Scientist: The target is YgiN, a quinol monooxygenase from Pseudomonadota. Its sequence, possibly one domain of the protein, is: MKITRHRYTVKPAFVEQNRQNLAEFIAALAATSTPGLSYRVFLEEDGQTFLHLVTSEDDPSAVITGLPSFKKFQSELLASAPVLRPDQVSMSLIATSGESFR

The starting design is an 89-residue minibinder: GIVPEGEVVMFKVAVVEDGEEIEYKVILKRYEGEYYIYAWTDNSFAEYFEVTEELAKKVFKFFEKNKKISKEEMDEILEILEKENEKLN

Backbone model:
């Protein structure tokens, strides 16, 4: 099982568009019914910083990059000139009490 | 500055390997005084590079004039970008 975090901040004017693009992408991803794939997206309290938490049993790259809605999301995000630092972090689950973290 | 603060420049580049072409999209942007390059294809996640202004200018000039290159040339460019990114991080 791989756990990956992506984090980035967008300009205020792009926030609503990014939320819409993500809604389309996540809906399309859900429709693939890919086993062992969990893709969660959070908006931090600043209203501009997005965090993606991806858990997968197999490499999800082909499924994700094959979605037109993902291609649109990625292209528009990058064209919006966000602060995108290399912020992909691989993680390990070390403890859980079900759905919560300490 | 080759790109205004908060703006992007995008290049579409045909990369040739064994007679097949793959289109790369390359974005150069400036944000808060720093320069960033992103590169991706239709079937990949974007790769991200923080670079110096000097390297950003070289990349801009290269892709302004070269819209079709070999895979070896693209791989060399990406390796240069990765090494610069590693030095800055």
């Amino acid at each position: 099982m791989k756990i990956t975090r992506h984090r980035y901040t967008v300009k205020p004017a792009f926030v609503e568009q990014n939320r819409q693009n993500l809604a389309e992408f996540i809906a399309a991803l859900a429709a693939t019914s890919t086993p062992g794939l969990s893709y969660r997206v959070f908006l931090e309290e600043d209203g501009q910083t997005f965090l993606h938490l991806v858990t997968s049993e197999d490499d999800p790259s082909a499924v994700i990059t094959g979605l037109p809605s993902f291609k649109k999301f990625q292209s528009e995000l990058l064209a919006s000139a966000p602060v995108l630092r290399p912020d992909q972090v691989s993680m390990s689950l070390i403890a859980t009490s079900g759905e919560s973290f300490r | 500055g080759i790109v205004p603060e908060g703006e992007v420049v995008m290049f579409k580049v045909a990369v040739v390997e064994d007679g097949e072409e793959i289109e790369y999209k390359v974005i150069l942007k400036r944000y808060e005084g720093e320069y960033y390059i992103y590169a991706w294809t239709d079937n990949s996640f974007a790769e991200y590079f923080e670079v110096t202004e000097e390297l950003a200018k070289k990349v801009f000039k290269f892709f302004e004039k070269n819209k079709k290159i070999s895979k070896e040339e693209m791989d060399e460019i990406l390796e240069i970008l990765e090494k610069e990114n590693e030095k800055l991080n």

Where does it sit?

Colleague: On a surface of helices and loops, though every structure and binding effect here is computed rather than measured. The binder's strands bring I27, Y38 and W40 against target L78, and V8 against target A79 and A81. A binder loop sets F45 among target S61, I64, T65 and F70, while the backbone on either side hydrogen-bonds to target Q74.

Scientist: Is the binder mutant with K to F at position 29 and Y to I at position 48 predicted to be an improvement?

Colleague: No, roughly equal, so the parent sequence, our best so far, stays. On strand 2, F29 still touches target A81 but lacks lysine's hydrogen bond to the target P82 backbone, which binder Y38 now supplies. On strand 4, I48 trades target R85 and P86 for L84 and D87. Gains and losses seem to cancel.

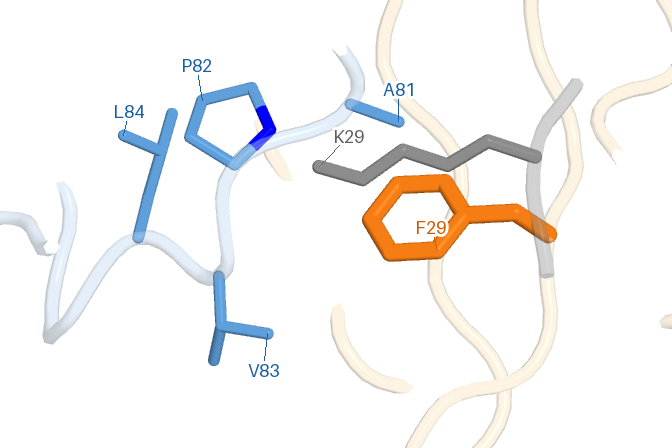
K to F at position 29 near target A81 and P82, with the old side chain gray, the new one orange and target residues blue. These views use one predicted model apiece and draw its polar contacts as dashes; the text counts only contacts that most of the models share.

Scientist: With S to D at position 44 and Y to P at position 48, is predicted binding tightened or loosened?

Colleague: Greatly loosened, by the look of it, with no reliable placement on the target. The loop backbone at S44 normally bonds to target Q74, and Y48 rests on target R85 and P86. Proline may distort the strand, or the new charge may disturb the loop.

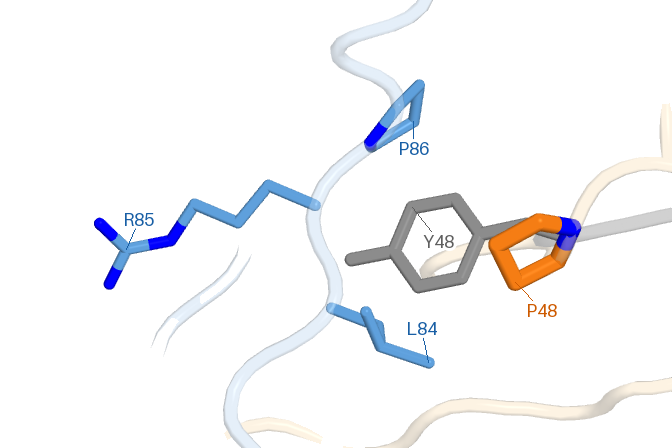
Y to P at position 48, overlaid on the parent's pose beside target L84, R85 and P86.

Scientist: Do Y to Q at position 38 and N to Y at position 43 make a weaker binder?

Colleague: Yes, far weaker in the prediction, and its position is uncertain. In the parent sequence, Y38 on strand 3 covers target L78, and the loop backbone at N43 bonds to target T65. Polar glutamine may cover leucine poorly, while tyrosine could crowd the loop.

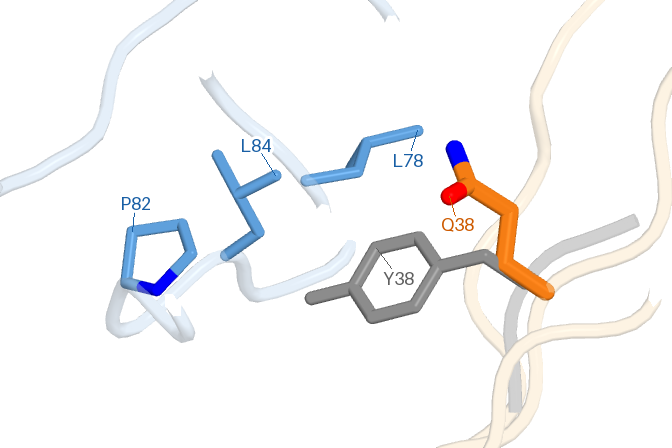
Y to Q at position 38, overlaid on the parent's pose near target L78, P82 and L84.

Scientist: Are V to D at position 16 and Y to D at position 31 expected to improve things?

Colleague: No, a step backward, without a dependable bound structure. Y31 on strand 2 lies against target V83, a poor partner for aspartate. V16 on strand 1 has no lasting target contact, but a charge there might unsettle the fold.

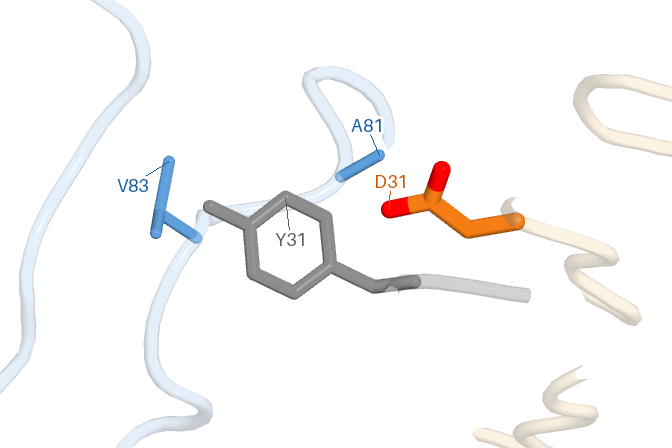
Y to D at position 31, with target A81 and V83.

Scientist: With L to F at position 28 and A to V at position 39, does modelled binding tighten or loosen?

Colleague: It tightens, and this becomes the parent sequence. Neither position, on strands 2 and 3, holds a target contact before or after. Binder K29 shifts from target A81 and P82 to L78, touching it and bonding to its backbone, while binder G6 loses a backbone hydrogen bond to target K11. That hardly explains the gain; perhaps the larger hydrophobic side chains steady the binder's sheet.

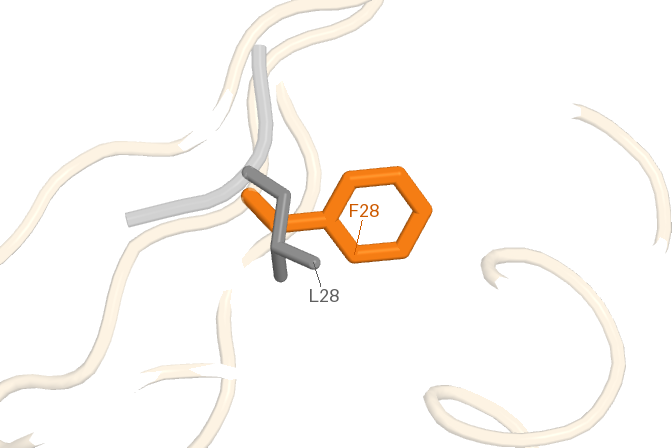
L to F at position 28, with no target residue near enough to draw.

Scientist: Do F to Y at position 45 and A to T at position 46 weaken predicted binding?

Colleague: Yes, severely, and no trustworthy arrangement emerges. F45 occupies the largely nonpolar patch around target I64 and F70, where an added hydroxyl may fit badly. Branched threonine could also bend the loop where the A46 backbone bonds to target Q74.

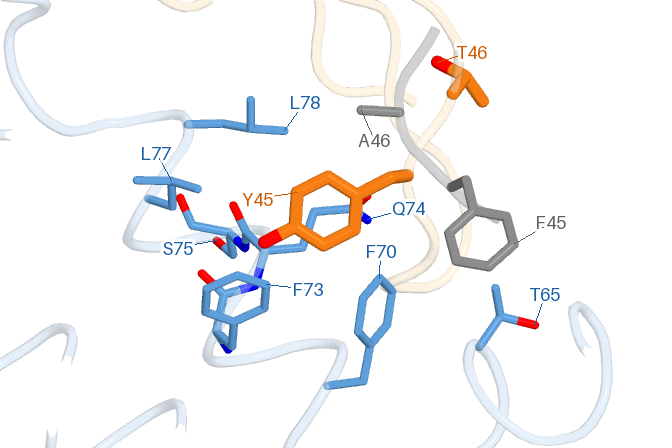
F to Y at position 45 and A to T at position 46, overlaid on the parent's pose near target T65, F70 and Q74.

Scientist: Is Y to F at position 36 with E to Q at position 50 a predicted improvement?

Colleague: No, a step backward. In the current parent, Y36 on strand 3 lies against target R85 and hydrogen-bonds to it, whereas F36 only grazes target L84 and R85. On strand 4, Q50 gives up glutamate's charge and faint contact with that arginine. Either loss could matter, and restored contacts with target K11 and A81 apparently don't compensate.

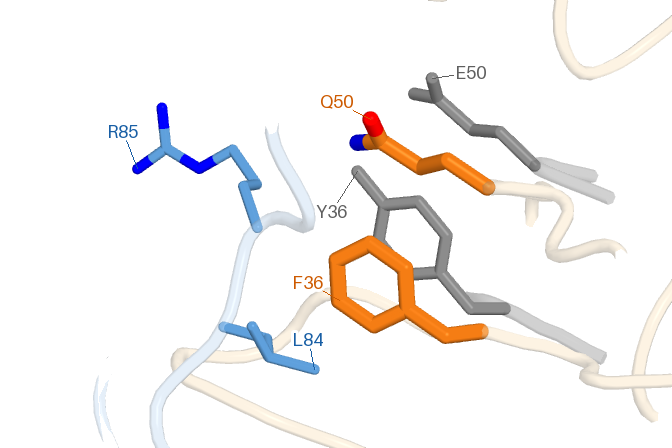
Y to F at position 36 and E to Q at position 50, with target L84 and R85.

Scientist: Take Y to F at positions 31 and 36, plus E to K at position 73. Is computed binding tighter or looser?

Colleague: Seemingly neither, so the parent sequence stays. Y31 by now contacts target P82 and L84 through P86, and Y36 holds target R85; both phenylalanines instead settle on the nonpolar target V83. K73, on helix 2, stays out of contact. New interactions, including a hydrogen bond from binder Y48 to target R85, may offset the losses.

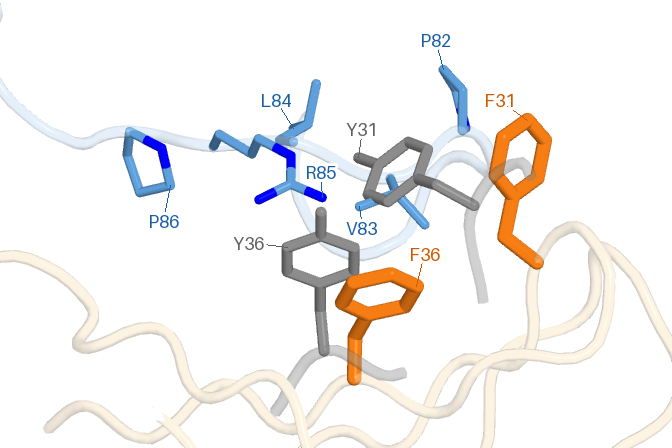
Y to F at positions 31 and 36, with target P82 through P86.

Scientist: Do I to V at position 27 and D to Y at position 42 make a weaker binder?

Colleague: Yes, it is predicted to be much weaker, with no settled docking position. I27 on strand 2 reaches target L78, and valine is a carbon shorter. Loop residue D42 just brushes target T65 and K71, where a bulky ring might not fit.

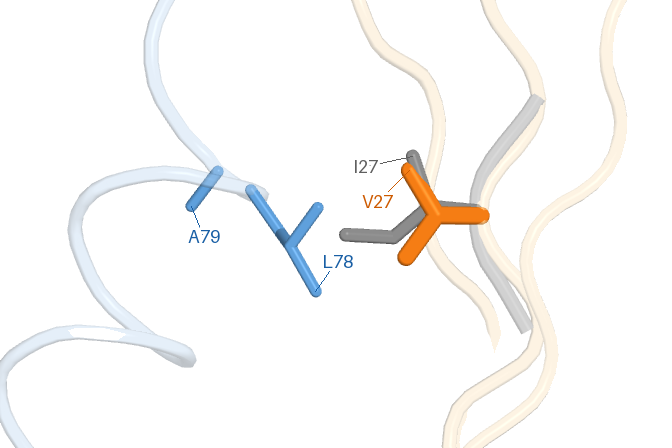
I to V at position 27, overlaid on the parent's pose beside target L78 and A79.

Scientist: Is E to L at position 7 with F to H at position 45 expected to beat the parent sequence?

Colleague: No, it is a large step backward, and the complex is poorly defined. E7 on strand 1 only skims target P82, whereas F45 is closely engaged around target I64 and F70. The more polar histidine is my suspect, though this pair cannot prove it.

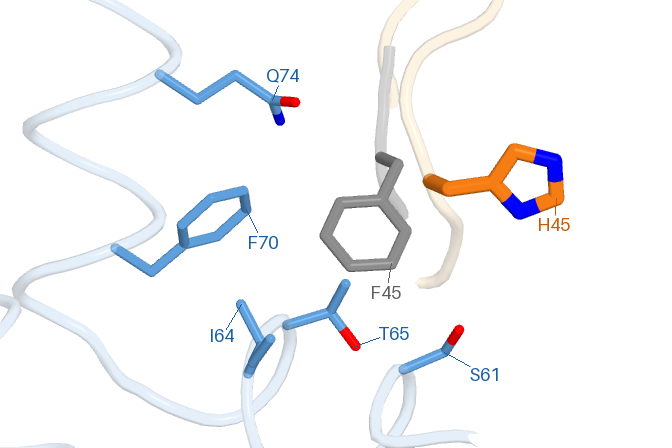
F to H at position 45, overlaid on the parent's pose among target S61, I64, T65 and F70.

Scientist: With W to V at position 40 and F to L at position 45, is predicted binding tightened or loosened?

Colleague: Sharply loosened, leaving the new contacts uncertain. W40 on strand 3 covers target L78, and F45 meets the patch around target F70. Both replacements remain hydrophobic, which suggests that size or aromatic shape matters in at least one place.

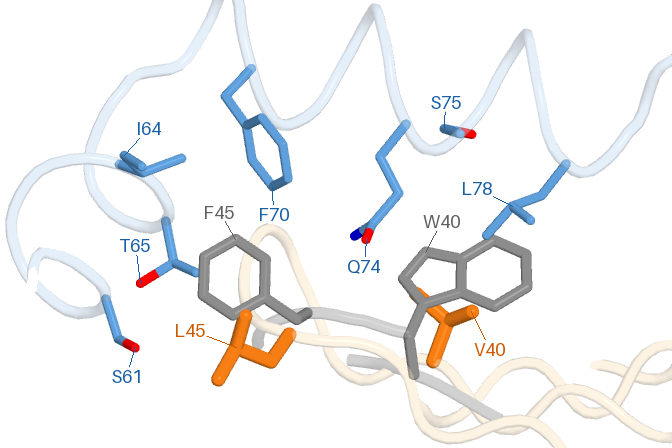
W to V at position 40 and F to L at position 45, overlaid on the parent's pose near target I64, F70 and L78.

Scientist: Do I to A at position 27 and W to Y at position 40 weaken modelled binding?

Colleague: Yes, greatly, and the mutant cannot be placed reliably. Both original side chains press on target L78 from neighboring strands. Shrinking them together probably leaves that leucine poorly enclosed.

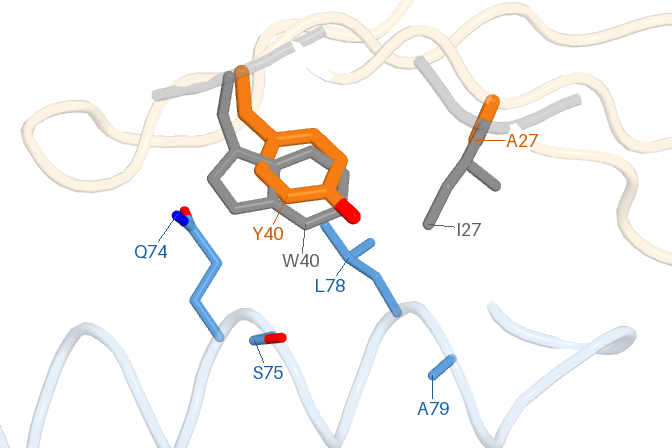
I to A at position 27 and W to Y at position 40, with target S75, L78 and A79.

Scientist: Are K to G at position 29 and R to L at position 30 predicted to be an improvement?

Colleague: Yes, and both are carried forward. On strand 2, G29 gives up lysine's contact and hydrogen bond with target L78, and L30 loses a glancing touch on target P82. Elsewhere, binder V8 gains target A81, binder W40 gains target S75, and binder G6 bonds to target K11 again. Removing long, positive side chains may let the sheet seat better.

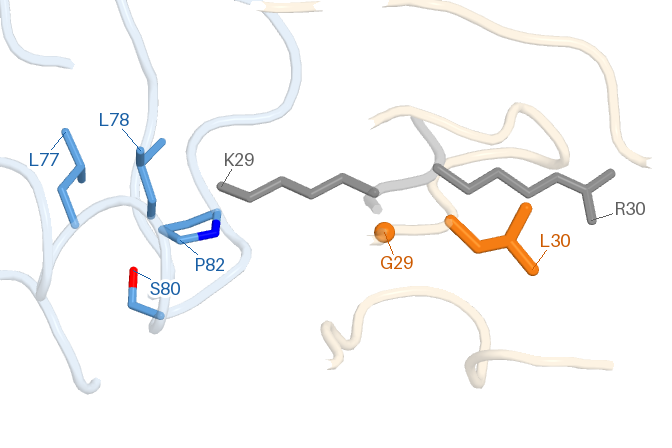
K to G at position 29 and R to L at position 30, with target L78, S80 and P82.

Scientist: With E to D at position 7, Y to F at position 38 and W to I at position 40, is computed binding tighter or looser?

Colleague: Much looser, with no clear bound arrangement. E7 hardly reaches target A81, but Y38 and W40 both lie on target L78, and the tryptophan also meets target S75. Losing its broad ring is a plausible cause, though tyrosine's hydroxyl may matter too.

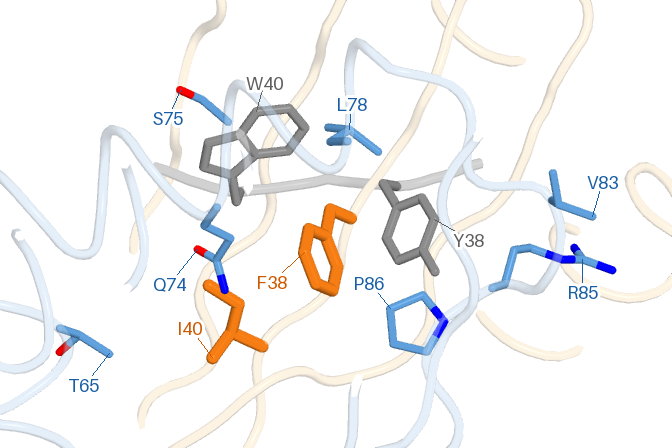
Y to F at position 38 and W to I at position 40, with target residues including S75 and L78.

Scientist: Do Y to F at position 31, Y to E at position 48 and V to I at position 59 make a weaker binder?

Colleague: No, a stronger one by prediction, and it becomes the parent sequence. The ring at 31 moves from target L84 to A81 and R85. Position 48 leaves target P86 to form a salt bridge with target R85, which binder Y36 also touches and hydrogen-bonds to. Position 59, on helix 1, remains out of contact. Surrounding the arginine with rings and an opposite charge probably helps, but no mutation earns the credit alone.

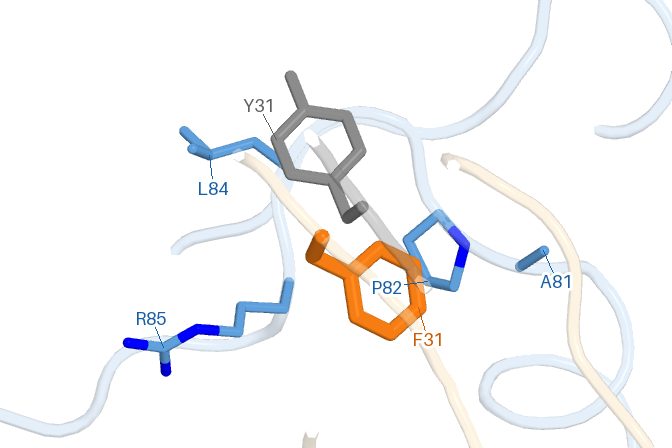
Y to F at position 31, with target A81, L84 and R85.

Scientist: Is the mutant with F to Y at position 31, Y to A at position 38 and E to R at position 48 a predicted improvement?

Colleague: No, a long step backward. Y31 leaves target A81 and R85 for V83, and A38 cannot reach target L78. R48 puts a like charge beside target R85, which binder Y36 also releases. New salt bridges, from binder R48 to target D87 and binder E34 to target R85, apparently fall short of compensating.

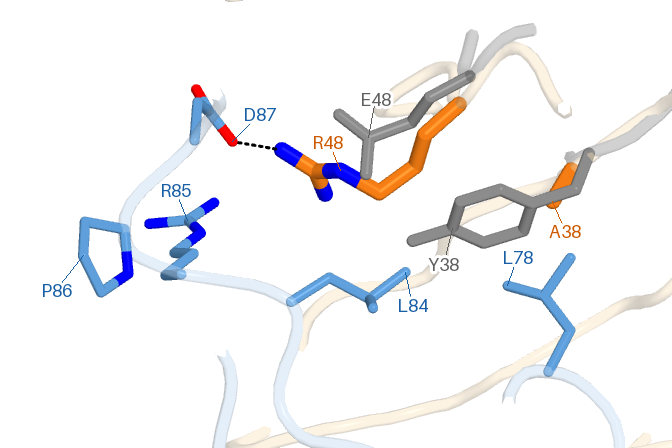
Y to A at position 38 and E to R at position 48, with target L78, R85 and D87.

Scientist: With Y to D at position 36 and D to W at position 42, does predicted binding tighten or loosen?

Colleague: It loosens drastically, and the binder's placement is doubtful. Aspartate might attract target R85, but cannot offer it the flat face of Y36. Loop residue D42 now rests against target K71, so tryptophan adds bulk and removes a potentially helpful charge.

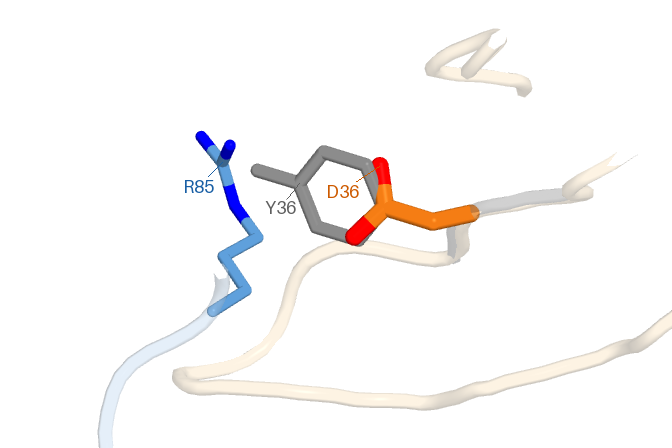
Y to D at position 36, overlaid on the parent's pose beside target R85.

Scientist: Do E to I at position 7, V to L at position 8 and F to M at position 31 weaken modelled binding?

Colleague: Yes, by a lot. Position 7 still only grazes target A81. Next to it on strand 1, L8 loses valine's contacts with target A79 and A81, and M31 keeps target R85 but loses A81. The fit around these small alanines seems to depend on shape as well as hydrophobicity.

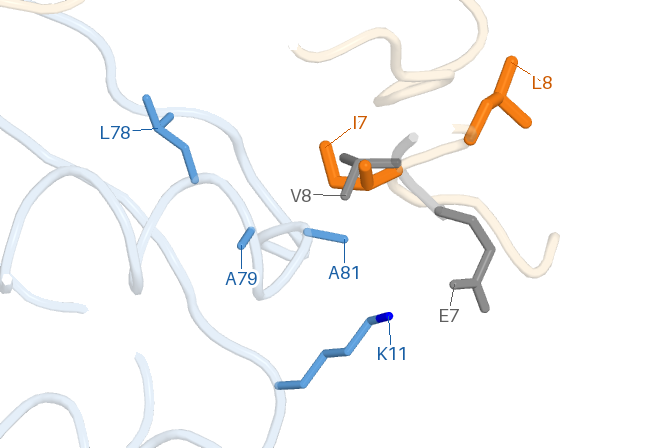
E to I at position 7 and V to L at position 8, with target K11, A79 and A81.

Scientist: Which design comes out best overall?

Colleague: The one carrying F28, G29, L30, F31, V39, E48 and I59, which is predicted to bind far better than the start, with a confidently modelled interface: GIVPEGEVVMFKVAVVEDGEEIEYKVIFGLFEGEYYIYVWTDNSFAEEFEVTEELAKKIFKFFEKNKKISKEEMDEILEILEKENEKLN

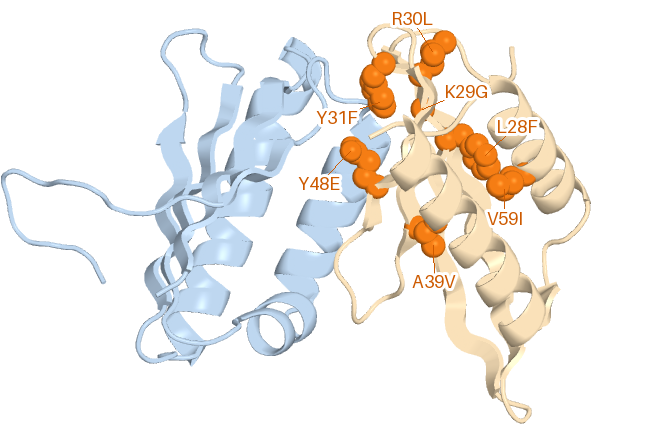
The final complex, with the target pale blue, the binder pale orange and side chains that differ from the start as orange spheres.

Scientist: So what does this target want from a binder?

Colleague: The predictions favor phenylalanine at binder position 45 against target I64 and F70, in a loop whose backbone bonds to target Q74. They favor large hydrophobic side chains, binder I27, Y38 and W40, around target L78, and compact V8 against target A79 and A81. Target R85 is best served by the binder's aromatic F31 and Y36 together with acidic E48. Outside the direct contacts, binder F28 with V39, and G29 with L30, are favored as pairs.

Since the mutations come in groups, individual preferences remain inferences. Still, the predictions argue against shrinking the side chains around target L78, replacing binder F45, adding bulky rings at binder positions 42 or 43, or putting proline or a positive charge at binder position 48.